The starting design was a 122-residue nanobody set against the sulfur carrier subunit of bacterial molybdopterin synthase, with all three CDR loops making contact. Structures and outcomes alike were computed, so read every effect on binding as a prediction.

Target sequence: MRITVLLFAHLADAFGVRSLSLDLPEGAMAGDVLEALIRRAPQAAPFRDRLAVAVDERYAPADQPLREGAVVAVIPPVSGG

Starting nanobody: QVQLVESGGGSVQAGGSLRLSCAASGSSSGFFFMGWYRQAPGKQRELVAAISSAGNINYADFVKGRFTISRDNAKNTVYLQMNSLKPEDTAVYYCKASLYSPDIPGRLVDYWGQGTQVTVSS

Predicted complex (target, then binder):
């Protein structure tokens, strides 16, 4: 299946784009998006545990199933430190 | 070069068990996705079970409770434990491993084993 990933802030800067298309196997889940991004851009790895994922404009747990054409936003943590 | 080596297939009576193994090699970063598919004569190849590098597991509905997928990341090996086998499970079982193309960003490339026959007699 193919999904659209939305990128923000320093993550968008690191990838050089604000959105990208990504292939995933059927049955992939929200947490698989983060792992796929890290494989494409290893400089994202330090953020792995601090990034949130939203599917169709709602925060999603890592085990939430994805569907063909899903829009997945990868959101850096809010300022607090 | 990616290579997939399957083992563990064979013949068994209904209600019996088999364990399939697939060892994958040829990727320095590891495979993003590994799994098992099957194809019975005259039917399309269908997902049986799959496991992602993040540890997420997907089973086909017909498997529910009977088969268990696991992986050994150190050996790049995926296993399928098949219990309570039924004659309708008779098929060629294929290992699949997927990784992202080094050349085309975001493009997933699938590799397939040669398949192993599973035959379940009444």
């Amino acid at each position: 299946m193919r999904i659209t990933v939305l990128l923000f802030a320093h993550l968008a800067d690191a990838f050089g784009v604000r959105s990208l298309s990504l292939d995933l196997p059927e049955g992939a889940m929200a947490g698989d998006v983060l792992e796929a991004l890290i494989r494409r851009a290893p400089q994202a790895a330090p953020f792995r545990d601090r990034l949130a994922v939203a599917v169709d404009e709602r925060y999603a747990p890592a085990d939430q199933p994805l569907r063909e054409g899903a829009v997945v936003a990868v959101i850096p943590p809010v300022s607090g430190g | 070069q990616v290579q997939l080596v399957e083992s563990g297939g064979g013949s068994v009576q209904a209600g019996g068990s088999l364990r399939l193994s697939c060892a994958a090699s040829g990727s320095s970063s590891g495979f993003f996705f590994m799994g098992w598919y099957r194809q019975a004569p005259g039917k399309q190849r269908e997902l049986v079970a799959a496991i992602s590098s993040a540890g997420n597991i997907n089973y086909a509905d017909f498997v529910k409770g009977r088969f268990t997928i696991s992986r050994d990341n150190a050996k790049n090996t995926v296993y399928l434990q098949m219990n309570s086998l039924k004659p309708e499970d008779t098929a060629v079982y294929y290992c699949k491993a997927s990784l992202y193309s080094p050349d085309i960003p975001g493009r997933l490339v699938d590799y397939w084993g040669q398949g192993t026959q599973v035959t379940v007699s009444s």

Numbering runs sequentially along each chain rather than following an antibody scheme. In CDR1, Phe32 and Phe33 rested against the target's Pro25, with Phe32 also reaching the helix that spans target residues Asp32 to Arg39. CDR2 hydrogen-bonded to the same helix, while CDR3 lay along the target strand containing Leu22, Asp23 and Leu24.

## S52K

S52K, in CDR2, lowered predicted affinity. The nanobody's Ser52 had hydrogen-bonded to the target's Asp32, and the mutant could not be placed with confidence. Lysine complements aspartate in charge, but it was probably too long for this spot.

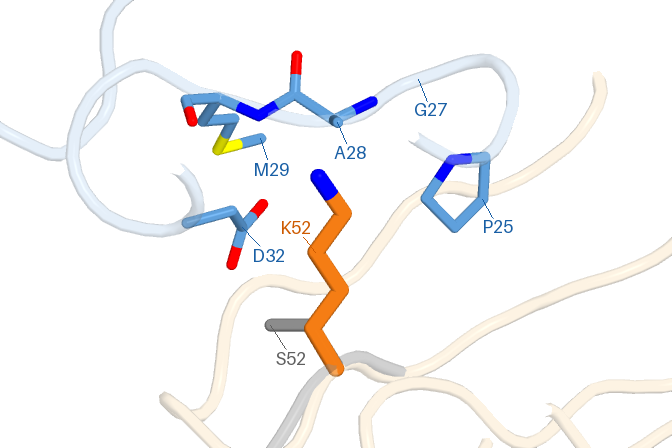
S52K laid onto the earlier pose near target Met29 and Asp32, with the old side chain gray, the new one orange and target residues blue. Here and below, any dashes link polar atoms that lie close in one sampled model; a bond that most other predictions lack is treated as absent in the text.

## F32V

With F32V, predicted binding was about the same. The CDR1 phenylalanine had stretched from the target's Leu24 and Pro25 across to Arg39. Valine has far less reach, but the mutant's pose was uncertain, leaving the tolerance unexplained. Phenylalanine stayed.

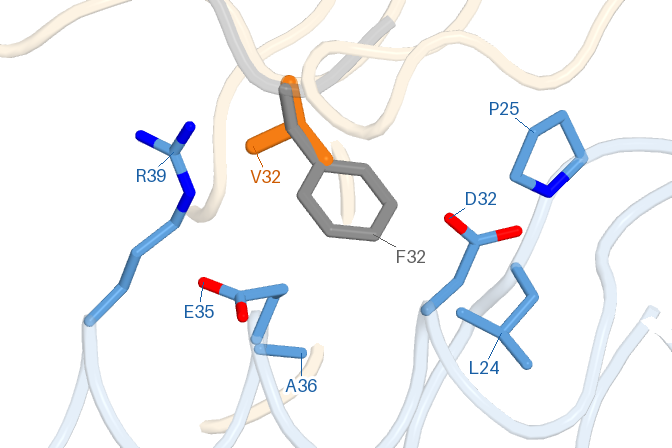
F32V with target Leu24, Pro25, Asp32, Glu35, Ala36 and Arg39.

## F33S

Next door, F33S was predicted to destabilize the complex. The nanobody's Phe33 had leaned against the target's Pro25, a common pairing of aromatic and proline rings. No reliable pose emerged, but a small, polar serine would presumably leave that surface uncovered.

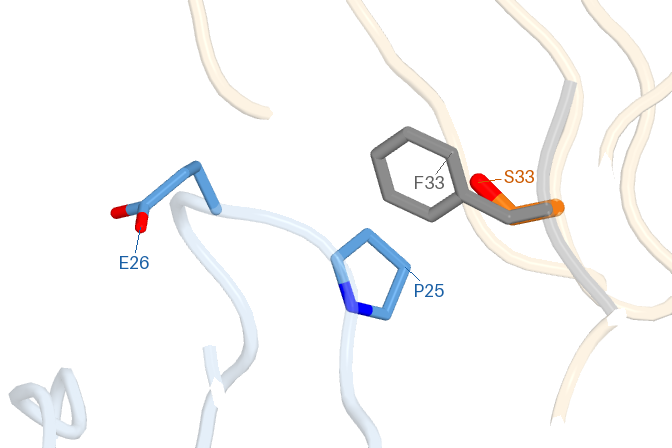
F33S overlaid on the earlier pose, beside target Pro25 and Glu26.

## F33P/S53L

The double mutant F33P/S53L had weaker predicted binding. It removed both the aromatic ring against the target's Pro25 and the CDR2 hydroxyl bonded to the target's Arg39. Its placement was uncertain, and neither replacement could be blamed alone, though losing Phe33 had already proved costly.

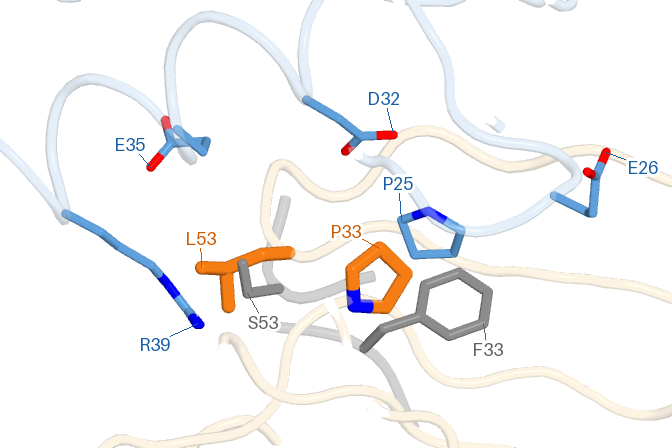
F33P/S53L with target Pro25, Glu26, Asp32, Glu35 and Arg39.

## S52R

S52R was predicted to diminish binding. Like lysine, arginine put a long, positive side chain in place of the serine bonded to the target's Asp32, and again no dependable pose resulted. Crowding may have outweighed any charge attraction.

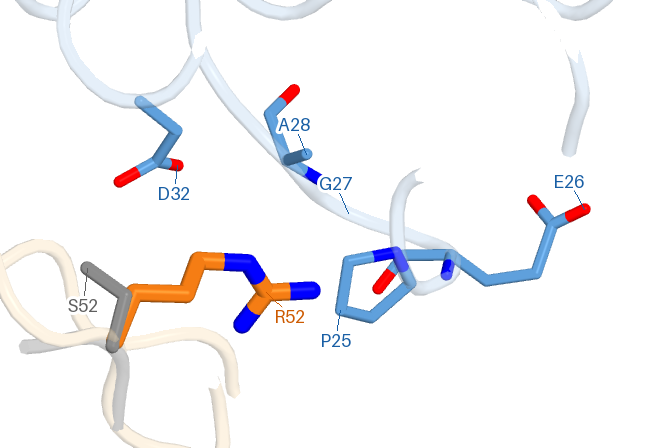
S52R laid onto the earlier pose, near target Pro25, Gly27 and Asp32.

## R107H

Predicted affinity fell with R107H, in CDR3. The nanobody's Arg107 had formed a salt bridge with the target's Asp23, despite the like charge of the target's Arg2 nearby. The mutant's pose was unresolved, but histidine, shorter and mostly neutral, would be a poor substitute in that bridge.

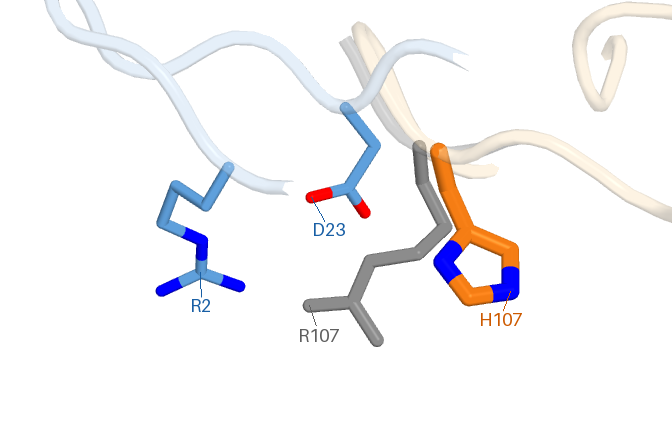
R107H with target Arg2 and Asp23.

## I57Y

I57Y left predicted affinity essentially unchanged. Both isoleucine and tyrosine only grazed the target's Met29 from this CDR2 position, so the ring apparently found little to work with. The starting nanobody remained the best design so far.

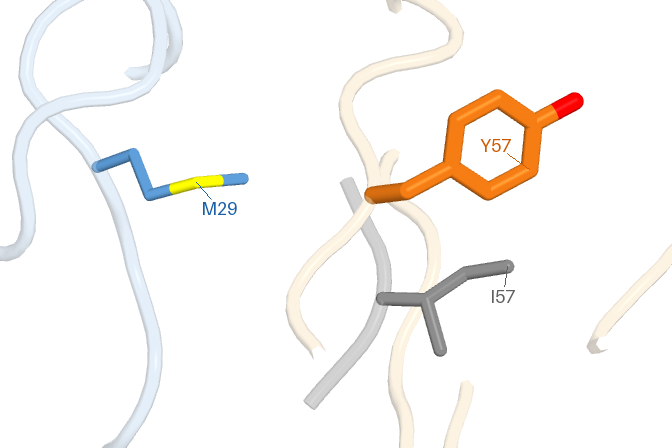
I57Y beside target Met29.

## F32I/S53L

Together, F32I/S53L made no clear difference to predicted binding and were not kept. Ile32 retained only the target's Glu35 and Arg39 among the phenylalanine's partners, while Leu53 lay against Arg39 instead of hydrogen-bonding to it. Neighbors may have compensated: the nanobody's Ser29 bonded to that arginine, and Phe33 spread onto the target's Leu24 and Asp32.

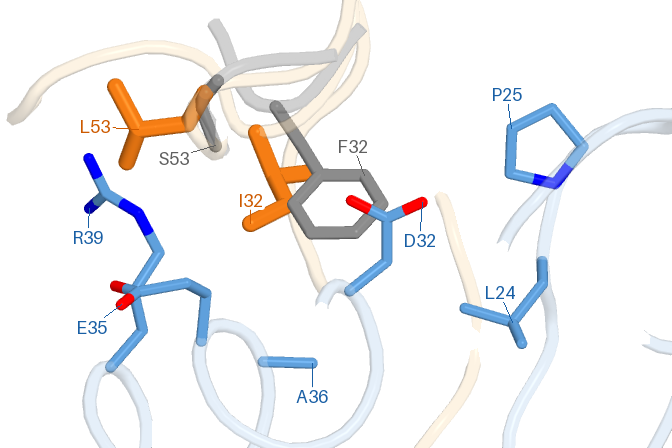
F32I/S53L with target Leu24, Pro25, Asp32, Glu35, Ala36 and Arg39.

## L108V

L108V weakened predicted binding. In CDR3, Leu108 had covered the target's Asp23, Leu24 and Pro25, with its backbone hydrogen-bonded to Asp23. The mutant had no trustworthy pose, but the shorter valine plausibly could not span that stretch.

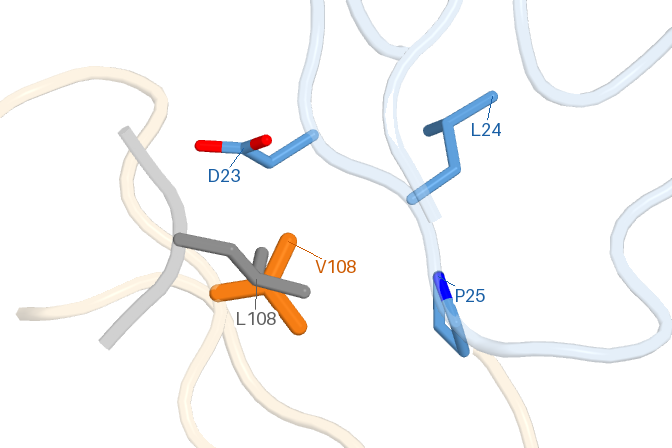
L108V with target Asp23, Leu24 and Pro25.

## P105W/G106W

P105W/G106W was predicted to boost binding and became the best design so far. In CDR3, Pro105 had merely brushed the target's Arg40, whereas Trp105 nestled against Phe15, Leu20 and Arg40. Trp106 preserved the glycine's backbone hydrogen bond with the target's Asp23 and added side-chain contact with Leu22 and Asp23. The pair probably helped by burying a largely hydrophobic patch, though their shares could not be separated.

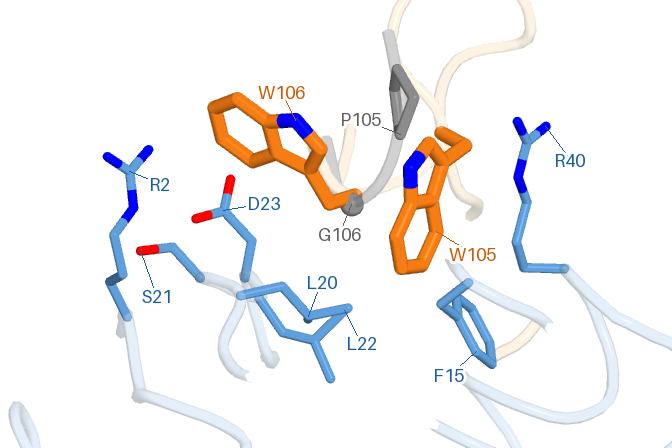
P105W/G106W with target Phe15, Leu20, Leu22, Asp23 and Arg40.

## N56T

Added to that design, N56T lowered predicted affinity. In CDR2, Asn56 had rested against the target's Asp32 and hydrogen-bonded to it. Threonine is also polar, but its hydroxyl sits closer to the backbone and may have fallen short. The uncertain pose left this unconfirmed.

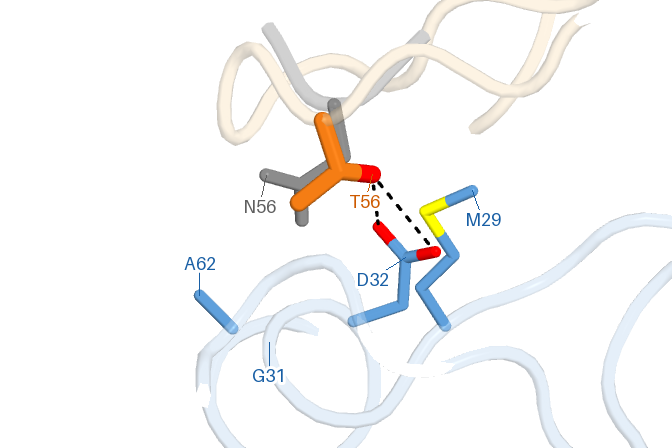
N56T with target Met29, Gly31, Asp32 and Ala62.

## S52G

Predicted binding was stronger with S52G, which was carried forward. Glycine gave up the serine's hydrogen bond to the target's Asp32, and the nanobody's Asn56 lost its own. In exchange, Phe33 reached the target's Gly27, Asn56 met its Ala62, and framework Tyr37 bonded to the backbone of its Glu26. Given the lysine and arginine results, extra room seems to have let the nanobody settle more comfortably.

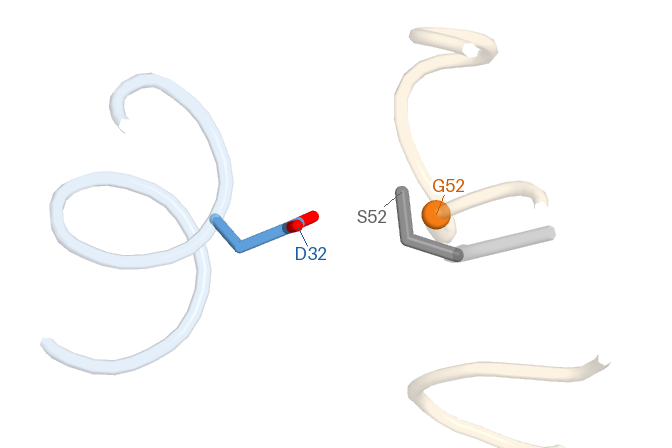
S52G beside target Asp32.

## I57R

I57R was predicted to stabilize the complex and joined the best design so far. Isoleucine had skimmed the target's Met29, and arginine lightly touched both Met29 and Asp63. A more polar residue may suit this acidic neighbor, but such faint contacts do not really explain the gain.

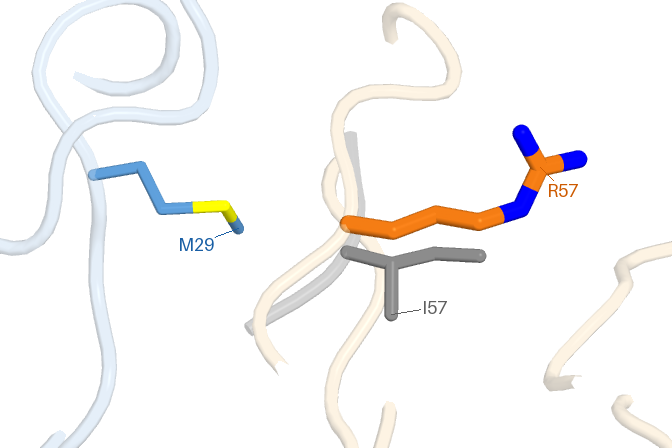
I57R beside target Met29.

## L108Y

Predicted affinity rose with L108Y, and the replacement was kept. Tyrosine covered the same target residues as leucine: Asp23, Leu24 and Pro25. Its broad ring probably covered them more fully, consistent with valine's poorer showing. Elsewhere, the nanobody's Tyr100 gained contact with the target's Arg39, while Phe32 drew away from the target's Asp32, Glu35 and Ala36.

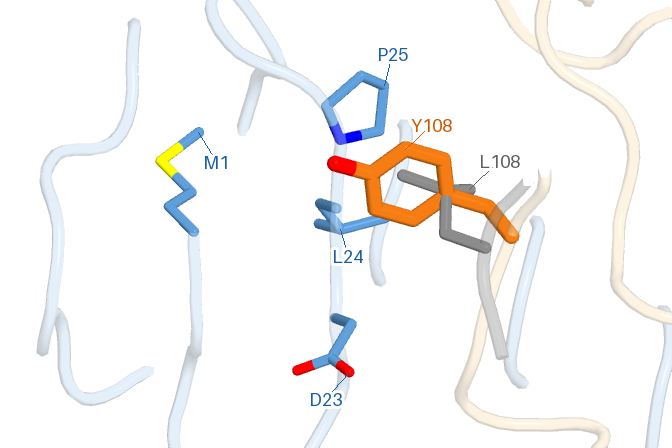
L108Y with target Met1, Asp23, Leu24 and Pro25.

## R57T

For R57T, predicted binding held roughly steady, so arginine stayed. Its glancing contacts with the target's Met29 and Asp63 gave way to a hydrogen bond from the Thr57 backbone to Asp63. A positive charge therefore appeared unnecessary here.

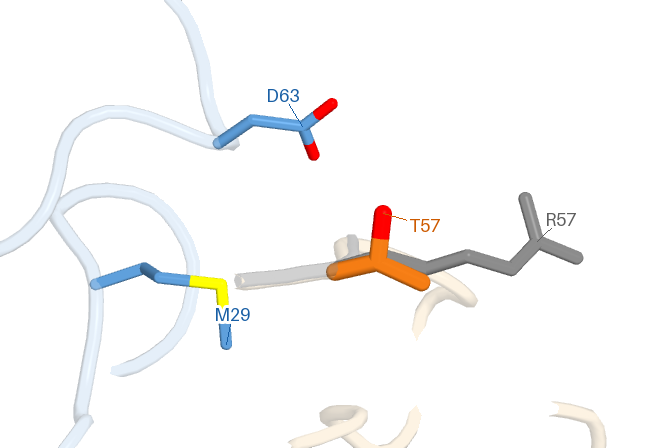
R57T with target Met29 and Asp63.

## S53L

On its own, S53L was predicted to diminish binding. By now the nanobody's Ser53 just skirted the target's Glu35, and leucine instead grazed the target's Asp32. The bond from Asn56 to that aspartate, which had returned in the best design so far, disappeared. Leucine may have disturbed this polar corner, although it had been tolerated alongside F32I in the starting design.

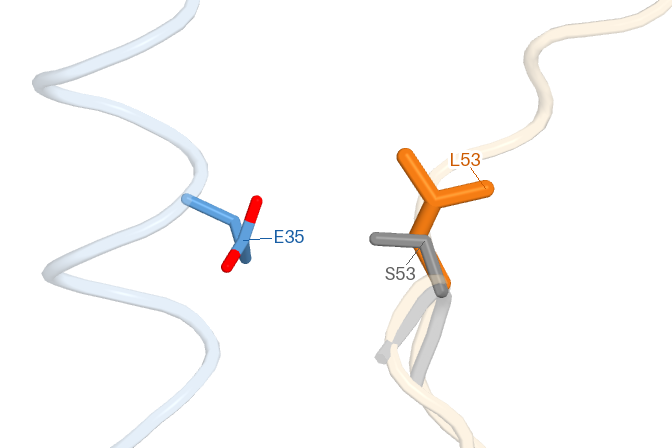
S53L beside target Glu35.

## S29Y/W105L

S29Y/W105L gave lower predicted affinity. Neither serine nor tyrosine at CDR1 position 29 touched the target consistently. Trp105 had lain against the target's Phe15, Leu20 and Arg40, but Leu105 made no lasting contact. Uncovering that patch is a plausible cause, though the tyrosine's role was not isolated.

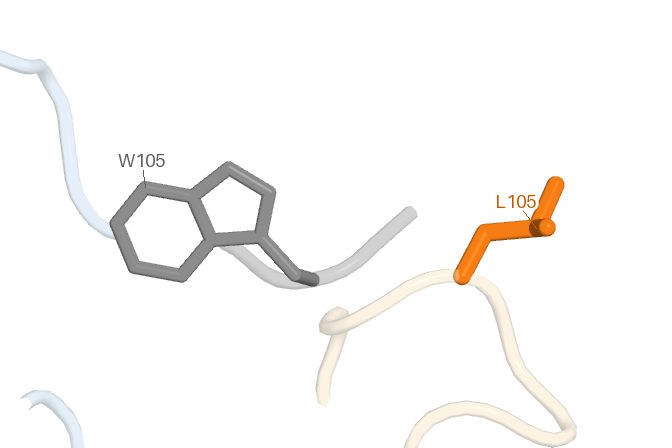
W105L, with the old binder laid onto the new pose and no target residue close enough to be drawn.

## R57T/W105L

R57T/W105L left predicted affinity about level and was not adopted. The Thr57 backbone again bonded to the target's Asp63, and Leu105 held on to only the target's Arg40. This time the nanobody's Trp106 extended onto the target's Phe15, Leu20 and Leu37. Apparently one tryptophan could cover for the other, making coverage of the patch more important than Trp105 itself.

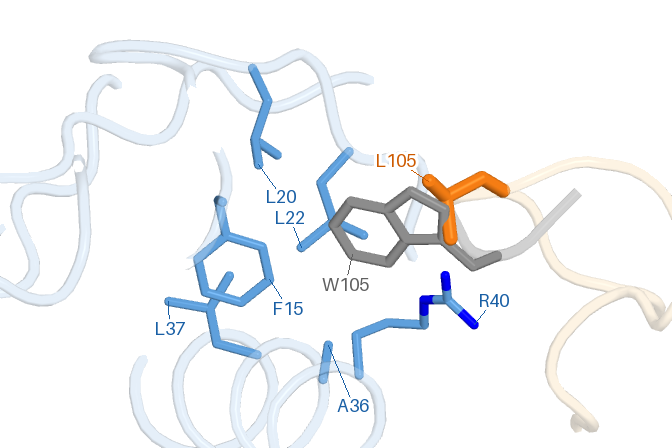
W105L with target Phe15, Leu20, Leu22, Ala36, Leu37 and Arg40.

## What the target wants

The best design overall carried S52G/I57R/P105W/G106W/L108Y. Its predicted binding was far stronger than the starting nanobody's, and its interface was modeled with confidence.

Final nanobody: QVQLVESGGGSVQAGGSLRLSCAASGSSSGFFFMGWYRQAPGKQRELVAAIGSAGNRNYADFVKGRFTISRDNAKNTVYLQMNSLKPEDTAVYYCKASLYSPDIWWRYVDYWGQGTQVTVSS

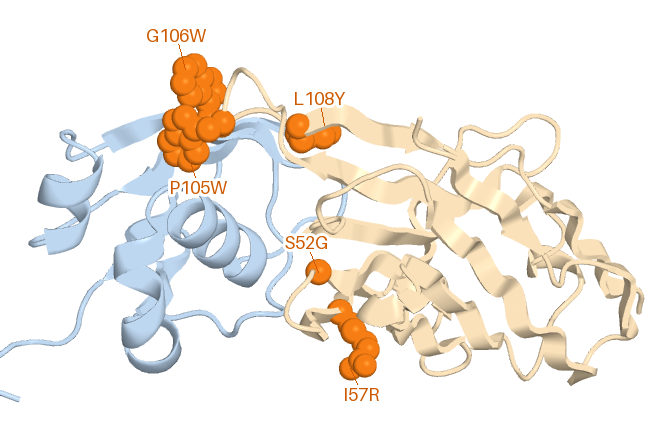
The final complex, with the target pale blue, the nanobody pale orange and side chains that differ from the start as orange spheres.

The predictions favor an aromatic-rich CDR3. Tryptophans at 105 and 106 covered the target's Phe15, Leu20, Leu22 and Arg40, Tyr108 lay over its Asp23 to Pro25 stretch, and Tyr100, never varied, met its Ala36 and Arg39. The target's Asp23 supplied a polar anchor, pairing with the backbone of Trp106 and the charge of Arg107.

In the other loops, they favor phenylalanine at 33 against the target's Pro25, glycine at 52, serine at 53, and asparagine at 56 to bond with the target's Asp32. Position 57 did equally well with arginine or threonine, and position 32 tolerated smaller hydrophobic residues in the starting design.

The predictions argue against long side chains at 52, even positive ones, and against stripping the ring from 33, shortening 56 or 108, giving up the salt bridge at 107, or leaving the target's Phe15 and Leu20 uncovered.